Client: The target is a phage major tail protein of the TP901-1 family, from Bacillales, possibly just one domain of it: MAKGVNFLLFVNTGTDAVPTWTKVAGQKGGTLTREYDTIDVTSKDNMGWNDEEYGNASWSIEADGLLVEDDAGFLALEAAFEGAEYVKVRFQTQAGNNYEGSAIISDFSVEAPYDDSATYSLTLNGKGAYTKTVTP

The starting nanobody, numbered sequentially, is: QVQLVESGGGLVQPGGSLRLSCAASGFTLSKHPMSWVRQAPGEGFEWVSSIYRRGVTIDGDSAKGRFTTSRDDAKNTLYLQMSNLQPEDTGVYYCATAGSPDYYGGRASWGQGTQVTVSS

In silico complex, binder last:
């Protein structure tokens, strides 16, 4: 399978009540990760076998792409990172599913090779739950 | 009590200018990302611009090159300087807390709006 853009990352540049989903241009890749912590509830009654319960759920997004000069989506994420601000983001799959939630930007990097295009890379750690909707 | 009050709207001819103000009380404006949004008669809301904590502004397509968002931290006031106004800029302009819903709980707010009318 050829690696193409399988998703679109948007940042809300507007308000929470009236969002403006601004696409982050130049995207090359992205991964939405969802997981549960596990809680060890193993007791002597388990006869040496593990026993676990579901702990807290979490989600994160890792994204990278080519830096597009003056892209509003990129600039919004950079501004939020520099101000240690929360962001509202949308991860949209090829099938039109939207995963929306608040996040912090835990990592934000720009690589500007001398003789190649500049790239960006970022990690969004979810703050609370995401919601799921479908774009028609 | 969190409150945002917009002012400075009015009637202006095409090509004219207006400066809108948004006075904030009950919170420190510079600690929150803020937005200007507008609503033309019979239409939905349109994002105009946002300003982030460190003063970086991000403009929507309709604002680029014509509108400038700024804030005065000493007066706890947000501004929108609009120039070269056209009839399609007619609408009610609101300031609002922007960004993540984690600013809600009495800290997310919209103003009442100020009317801008561009007509020859």
């Amino acid at each position: 399978m050829a690696k193409g853009v399988n998703f679109l990352l948007f940042v809300n540049t507007g308000t929470d009540a009236v969002p403006t989903w601004t696409k982050v241009a130049g995207q090359k890749g992205g991964t939405l990760t969802r997981e549960y912590d596990t809680i060890d509830v193993t007791s002597k009654d388990n006869m040496g076998w593990n026993d676990e319960e579901y702990g807290n759920a979490s989600w994160s997004i890792e994204a990278d792409g080519l830096l597009v000069e003056d892209d509003a989506g990129f600039l919004a994420l950079e501004a939020a990172f520099e101000g240690a601000e929360y962001v509202k983001v949308r991860f949209q799959t090829q099938a039109g599913n939207n995963y929306e939630g608040s996040a912090i930007i835990s990592d934000f990097s720009v690589e500007a090779p001398y003789d190649d295009s500049a790239t960006y890379s970022l990690t969004l750690n979810g703050k609370g739950a995401y919601t799921k909707t479908v774009t028609p | 009590q969190v409150q945002l009050v917009e002012s400075g709207g009015g009637l202006v001819q095409p090509g004219g200018s207006l400066r809108l103000s948004c006075a904030a009380s009950g919170f420190t404006l510079s600690k929150h990302p803020m937005s200007w949004v507008r609503q033309a008669p019979g239409e939905g809301f349109e994002w105009v611009s946002s300003i982030y904590r460190r003063g970086v502004t991000i403009d929507g397509d309709s604002a680029k090159g014509r509108f400038t968002t700024s804030r005065d931290d000493a007066k706890n006031t947000l501004y929108l300087q609009m120039s070269n106004l056209q009839p399609e800029d007619t609408g009610v302009y609101y300031c609002a807390t922007a960004g993540s819903p984690d600013y809600y709980g009495g800290r997310a707010s919209w103003g009442q709006g100020t009317q801008v009318t561009v007509s020859s």

Consultant: All structures and outcomes here are computed, with effects on binding inferred from models of the complex rather than measured.

Client: What does the first step, R54Y in CDR2, do?

Consultant: Predicted affinity decreases sharply. The binder's Arg54 lies against target Glu82 and Gly83 and hydrogen-bonds to the Glu82 backbone. Tyrosine yields no reliable model of the complex, perhaps because this helix end suits a flexible, positive side chain better than a ring. The starting design remains our template, the best so far.

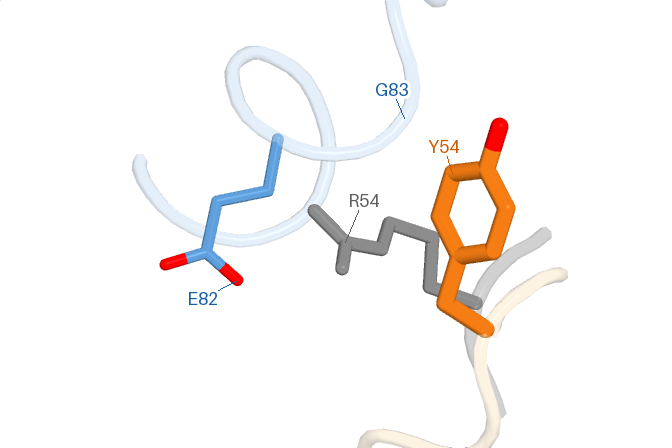
R54Y beside target Glu82 and Gly83, with the old side chain gray, the new one orange and target residues blue. Dashes in these pictures mark polar contacts in a single prediction; only those that persist from model to model count as bonds in the text.

Client: And I58V, also in CDR2?

Consultant: It ranks higher and becomes the template. Ile58 touches Ala72, Leu75 and Ala76 on a target helix, and valine keeps Ala72 and Leu75. The binder's Trp47 now reaches Ala72 too, and its Lys64 hydrogen-bonds to the backbone of target Asp70. A shorter hydrophobic group may let the surfaces settle closer.

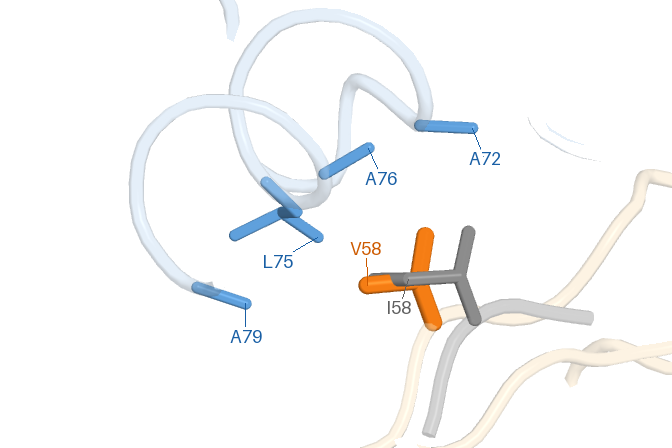
I58V with target Ala72, Leu75, Ala76 and Ala79.

Client: What about Y52W?

Consultant: That is a much poorer predicted binder, so Tyr52 stays. This CDR2 tyrosine rests on the target's Ala76, Ala79, Ala80 and Glu85, whereas tryptophan leaves the binder's placement uncertain. Alanines offer a shallow hydrophobic surface for a ring, and the larger one probably doesn't fit.

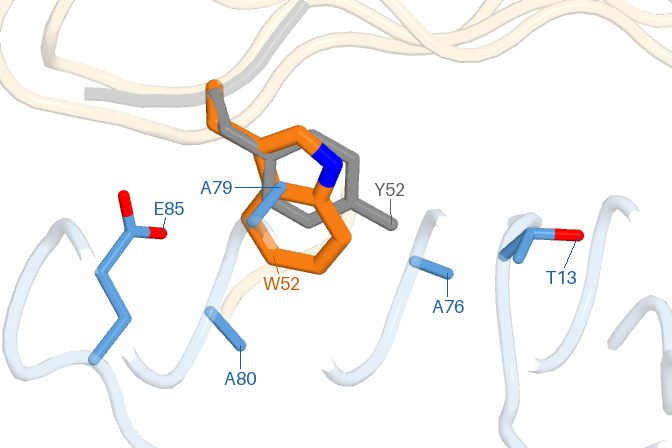
Y52W with target Thr13, Ala76, Ala79, Ala80 and Glu85.

Client: How does V56T+A98L fare?

Consultant: Predicted affinity increases, and both replacements enter the template. In CDR2, Thr56 meets target Ala79 just as valine does. In CDR3, Ala98 only grazes target Gly14 and Thr15, while leucine lies against Asn12 and Thr13 and its backbone hydrogen-bonds to Asp16. The binder's Pro33, Val37 and Trp47 also gain contact with target Glu85, Thr15 and Gly14, respectively. Fuller packing along that target loop is plausible as the cause, but neither replacement is tested alone.

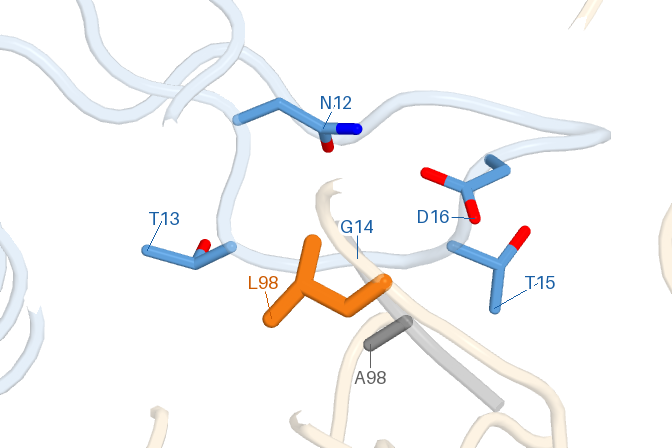
A98L with the target stretch from Asn12 to Asp16.

Client: What happens with Y104E in CDR3?

Consultant: It ranks about level, and the template stands. Neither tyrosine nor glutamate makes lasting contact with the target here. The neighboring Tyr103 loses touch with target Asp16 and Ala17, at no apparent cost.

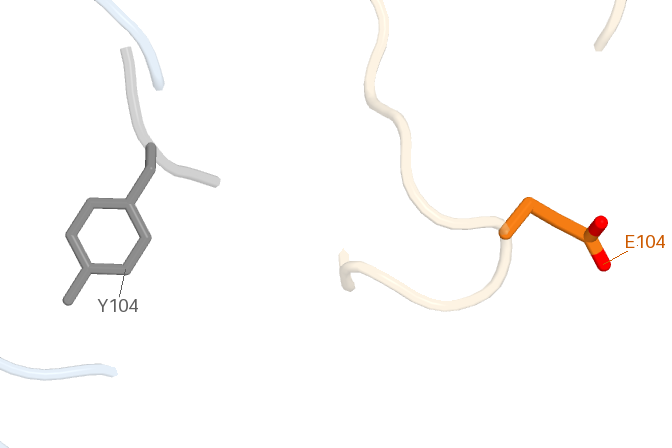
Y104E, with the old binder overlaid on the new pose and no target residue near enough to draw.

Client: And L98N+P101M, both in CDR3?

Consultant: The pair is predicted to weaken binding and is dropped. Asn98 hydrogen-bonds to the target's Thr13 backbone but gives up leucine's packing and the bond to Asp16. Pro101 sits against target Tyr86 and Lys127, while methionine finds no stable partner. The binder's Asp102 also comes near target Asp16, an unfavorable meeting of negative charges, and its Pro33, Ser35 and Val37 lose contacts. Either replacement could be responsible.

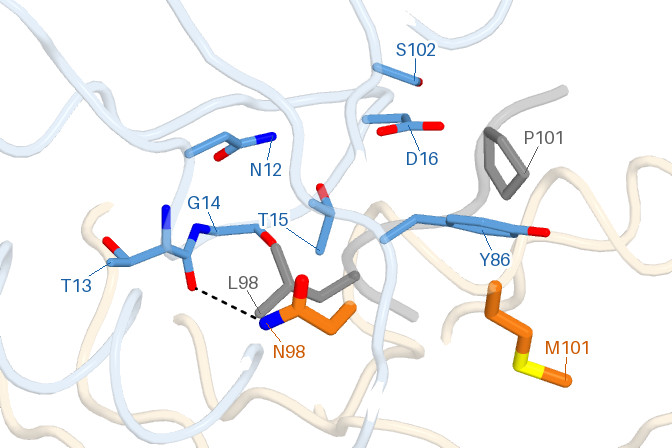
L98N+P101M with target Asn12 to Asp16, Tyr86 and Ser102.

Client: What does S35I do in CDR1?

Consultant: Predicted affinity is far lower, so serine stays. Ser35 hydrogen-bonds to the backbone of target Thr13 and Gly14. Isoleucine touches Gly14 and Thr15 but has no hydroxyl, and the binder's Pro33, Val37 and Trp47 lose contacts. A new salt bridge from its Arg53 to target Glu85 doesn't compensate. The branched side chain probably crowds the target loop.

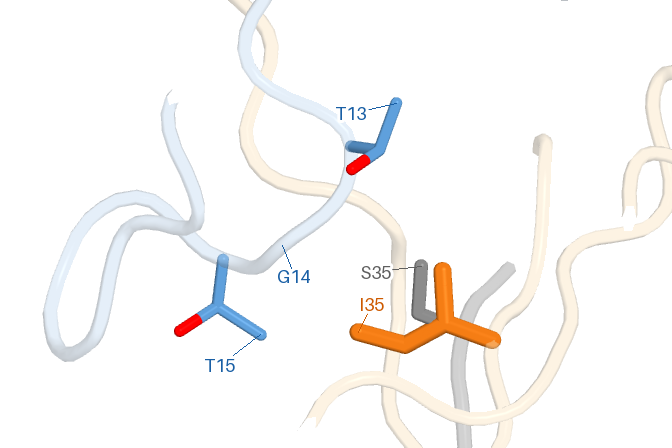
S35I with target Thr13, Gly14 and Thr15.

Client: How about R54K?

Consultant: Predicted affinity is essentially unchanged, and the template keeps arginine. Lysine still lies against target Glu82 and Gly83, without the hydrogen bond. That bond therefore looks dispensable. Given the tyrosine result, a long, flexible, positive side chain may be what counts.

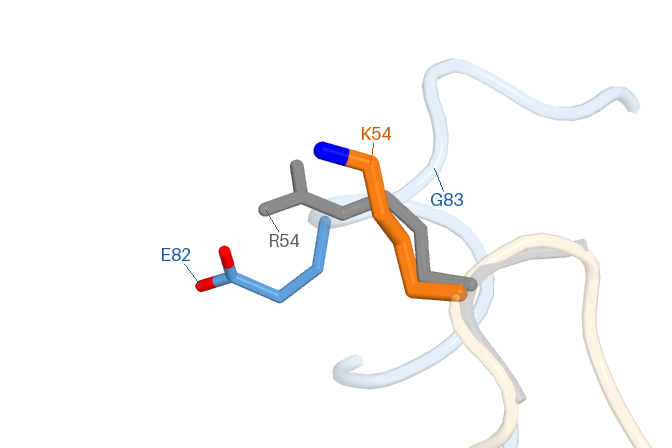
R54K with target Glu82 and Gly83.

Client: What comes of P101N?

Consultant: It ranks much the same, so Pro101 stays. Asparagine leaves target Tyr86 and Lys127 for Asp16, while the binder's Tyr103 and Asp102 take over the vacated contacts. Tyr103 and Trp110 lose some of their own around target Ala17. This part of CDR3 seems able to trade partners with little net effect.

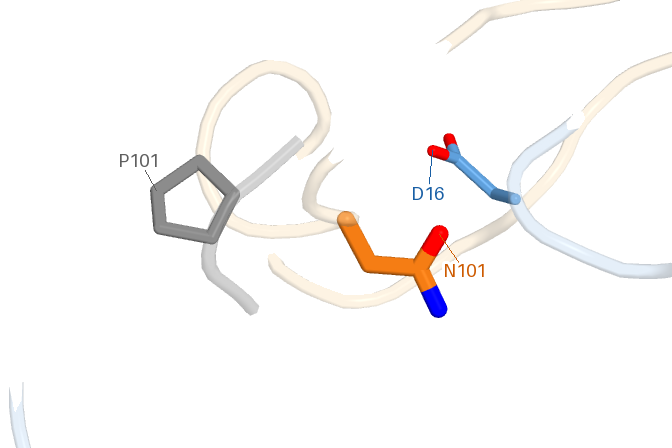
P101N near target Asp16, with the old binder overlaid on the new pose.

Client: And V58W+G99N?

Consultant: Predicted affinity falls steeply, and neither replacement is kept. In the template, Val58 touches target Ala72 and Leu75, and the backbone of Gly99 in CDR3 hydrogen-bonds to target Asp16. The variant has no dependable bound arrangement. Tryptophan may be too big where trimming isoleucine helps, but asparagine could also disturb CDR3.

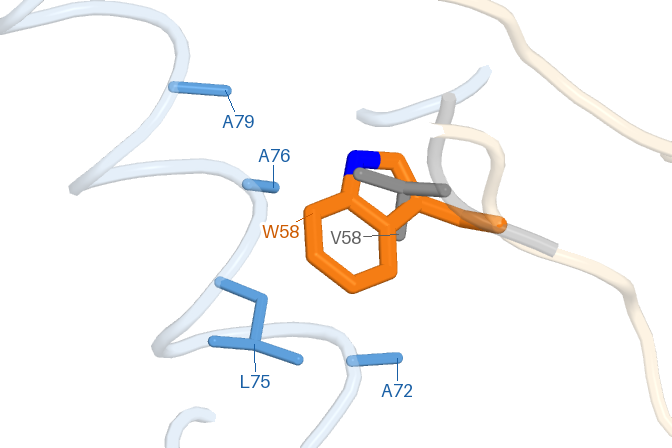
V58W with target Ala72, Leu75, Ala76 and Ala79.

Client: What is the effect of P33A in CDR1?

Consultant: It is a better predicted binder and becomes the template. Pro33 presses against target Glu85, which alanine hardly reaches, and the binder's Tyr103 loses contact with target Ala17. These contacts don't explain the gain. Removing proline's ring might relax CDR1, but that is conjecture.

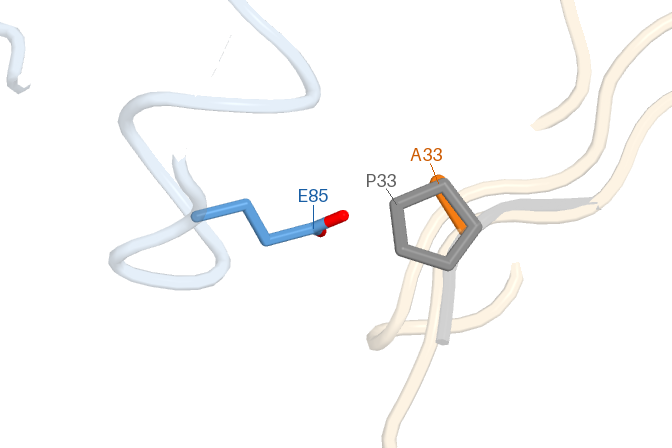
P33A beside target Glu85.

Client: What does Y104E do on this template?

Consultant: Predicted affinity again holds steady, and Tyr104 stays. Neither side chain engages the target consistently, and a new contact between the binder's Arg53 and target Gly83 brings no clear benefit.

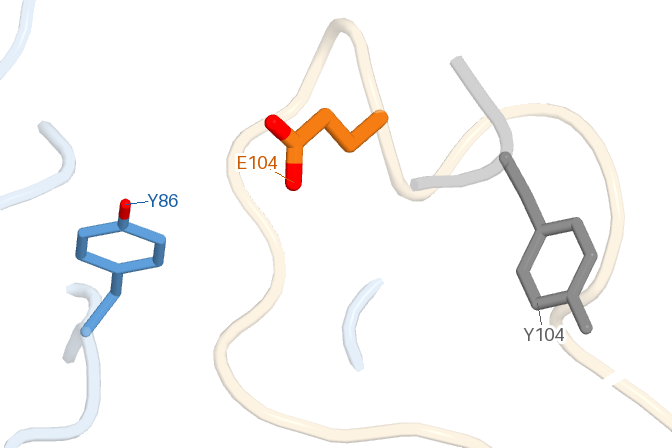
Y104E near target Tyr86, with the old binder overlaid on the new pose.

Client: And L98M?

Consultant: It is a comparable predicted binder, so leucine remains. Leu98 covers target Asn12 and Thr13, while methionine shifts to Thr13 and Gly14 and forms a backbone hydrogen bond with Asp16. The binder's Val58 gains target Ala76, but Ser35 loses its hydrogen bonds and Val37 its contact with Thr15. Either hydrophobic residue seems to serve. This also suggests that S35I suffers from bulk as well as from lost bonds.

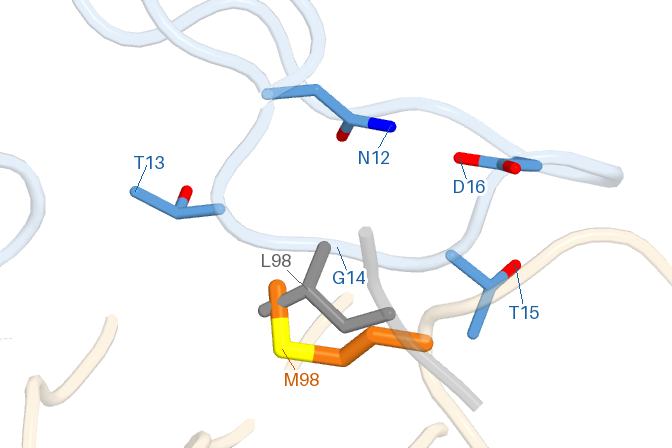
L98M with target Asn12 to Asp16.

Client: What about P101G?

Consultant: The ranking hardly moves, and the template is unchanged. Glycine only brushes target Tyr86 and Lys127, so proline's contact with them appears to contribute little, in keeping with P101N.

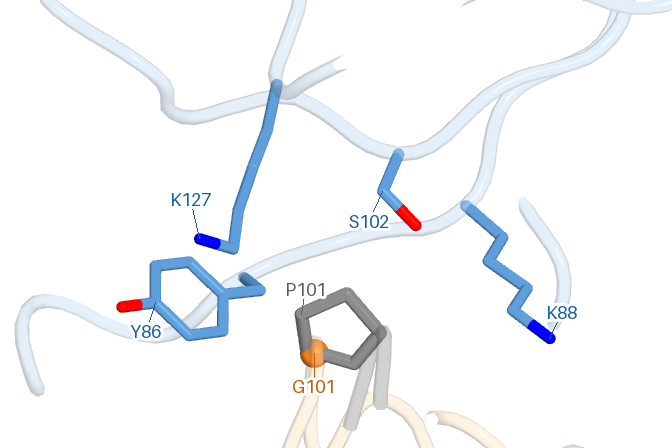
P101G with target Tyr86, Lys88, Ser102 and Lys127.

Client: How does G99H do?

Consultant: It ranks lower, so glycine stays. Gly99 hydrogen-bonds to target Asp16 through its backbone. Histidine bonds to Asp16 and the Tyr86 backbone, and touches Asp16 and Val87. However, the binder's Ser35, Val37 and Trp47 lose contacts with target Thr13, Thr15 and Ala72, respectively. A side chain here may gain local contacts while shifting the rest of the interface.

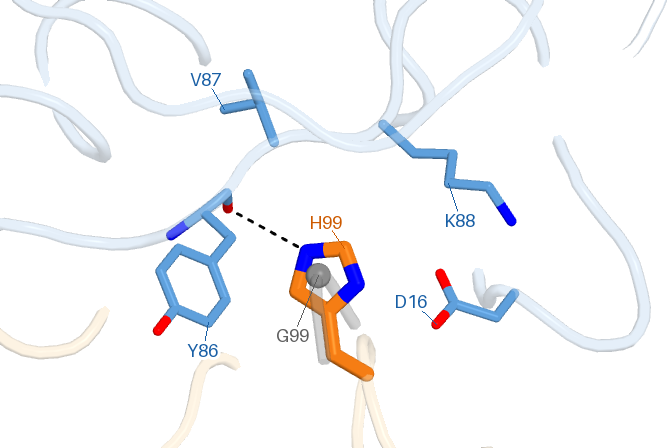
G99H with target Asp16, Tyr86, Val87 and Lys88.

Client: Which design is best overall?

Consultant: The one carrying P33A+V56T+I58V+A98L. It ranks far higher than the start, and its interface is modelled with confidence: QVQLVESGGGLVQPGGSLRLSCAASGFTLSKHAMSWVRQAPGEGFEWVSSIYRRGTTVDGDSAKGRFTTSRDDAKNTLYLQMSNLQPEDTGVYYCATLGSPDYYGGRASWGQGTQVTVSS

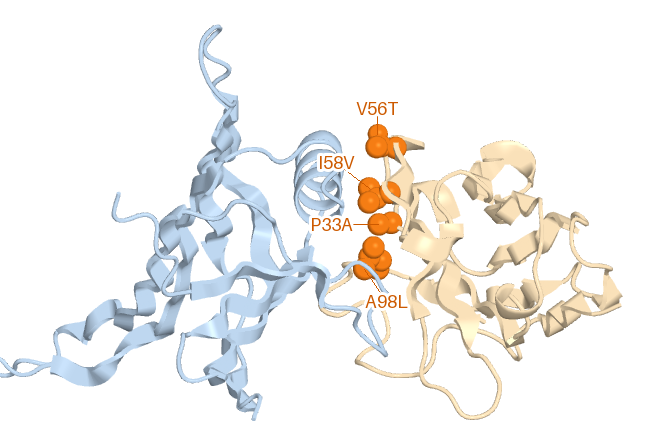
The final complex, with the target pale blue, the binder pale orange and side chains that differ from the start as orange spheres.

Client: So what does this target want from a binder?

Consultant: The predictions favor gripping two patches. One is the target stretch from Asn12 to Thr20. The binder's Ser35, Trp47 and Ser50 hydrogen-bond to its backbone, framework Val37, Phe45 and Trp110 supply hydrophobic contact, and CDR3's Thr97, Gly99 and Ser100 bond to target Asp16. Here the models prefer a small polar residue at binder position 35, leucine or methionine at 98, and glycine at 99.

The other patch runs from target Ala72 to Glu85, along an alanine-rich helix and just beyond. It suits tyrosine at binder position 52, a compact residue such as threonine at 56, valine at 58, and arginine or lysine at 54, with Arg53 bonding to the target backbone. Nearby, alanine is favored over proline at 33, while 101 and 104 tolerate some change.

The predictions argue against isoleucine at 35, tryptophan at 52, tyrosine at 54 and histidine at 99. They also disfavor V58W+G99N and L98N+P101M, though only as pairs.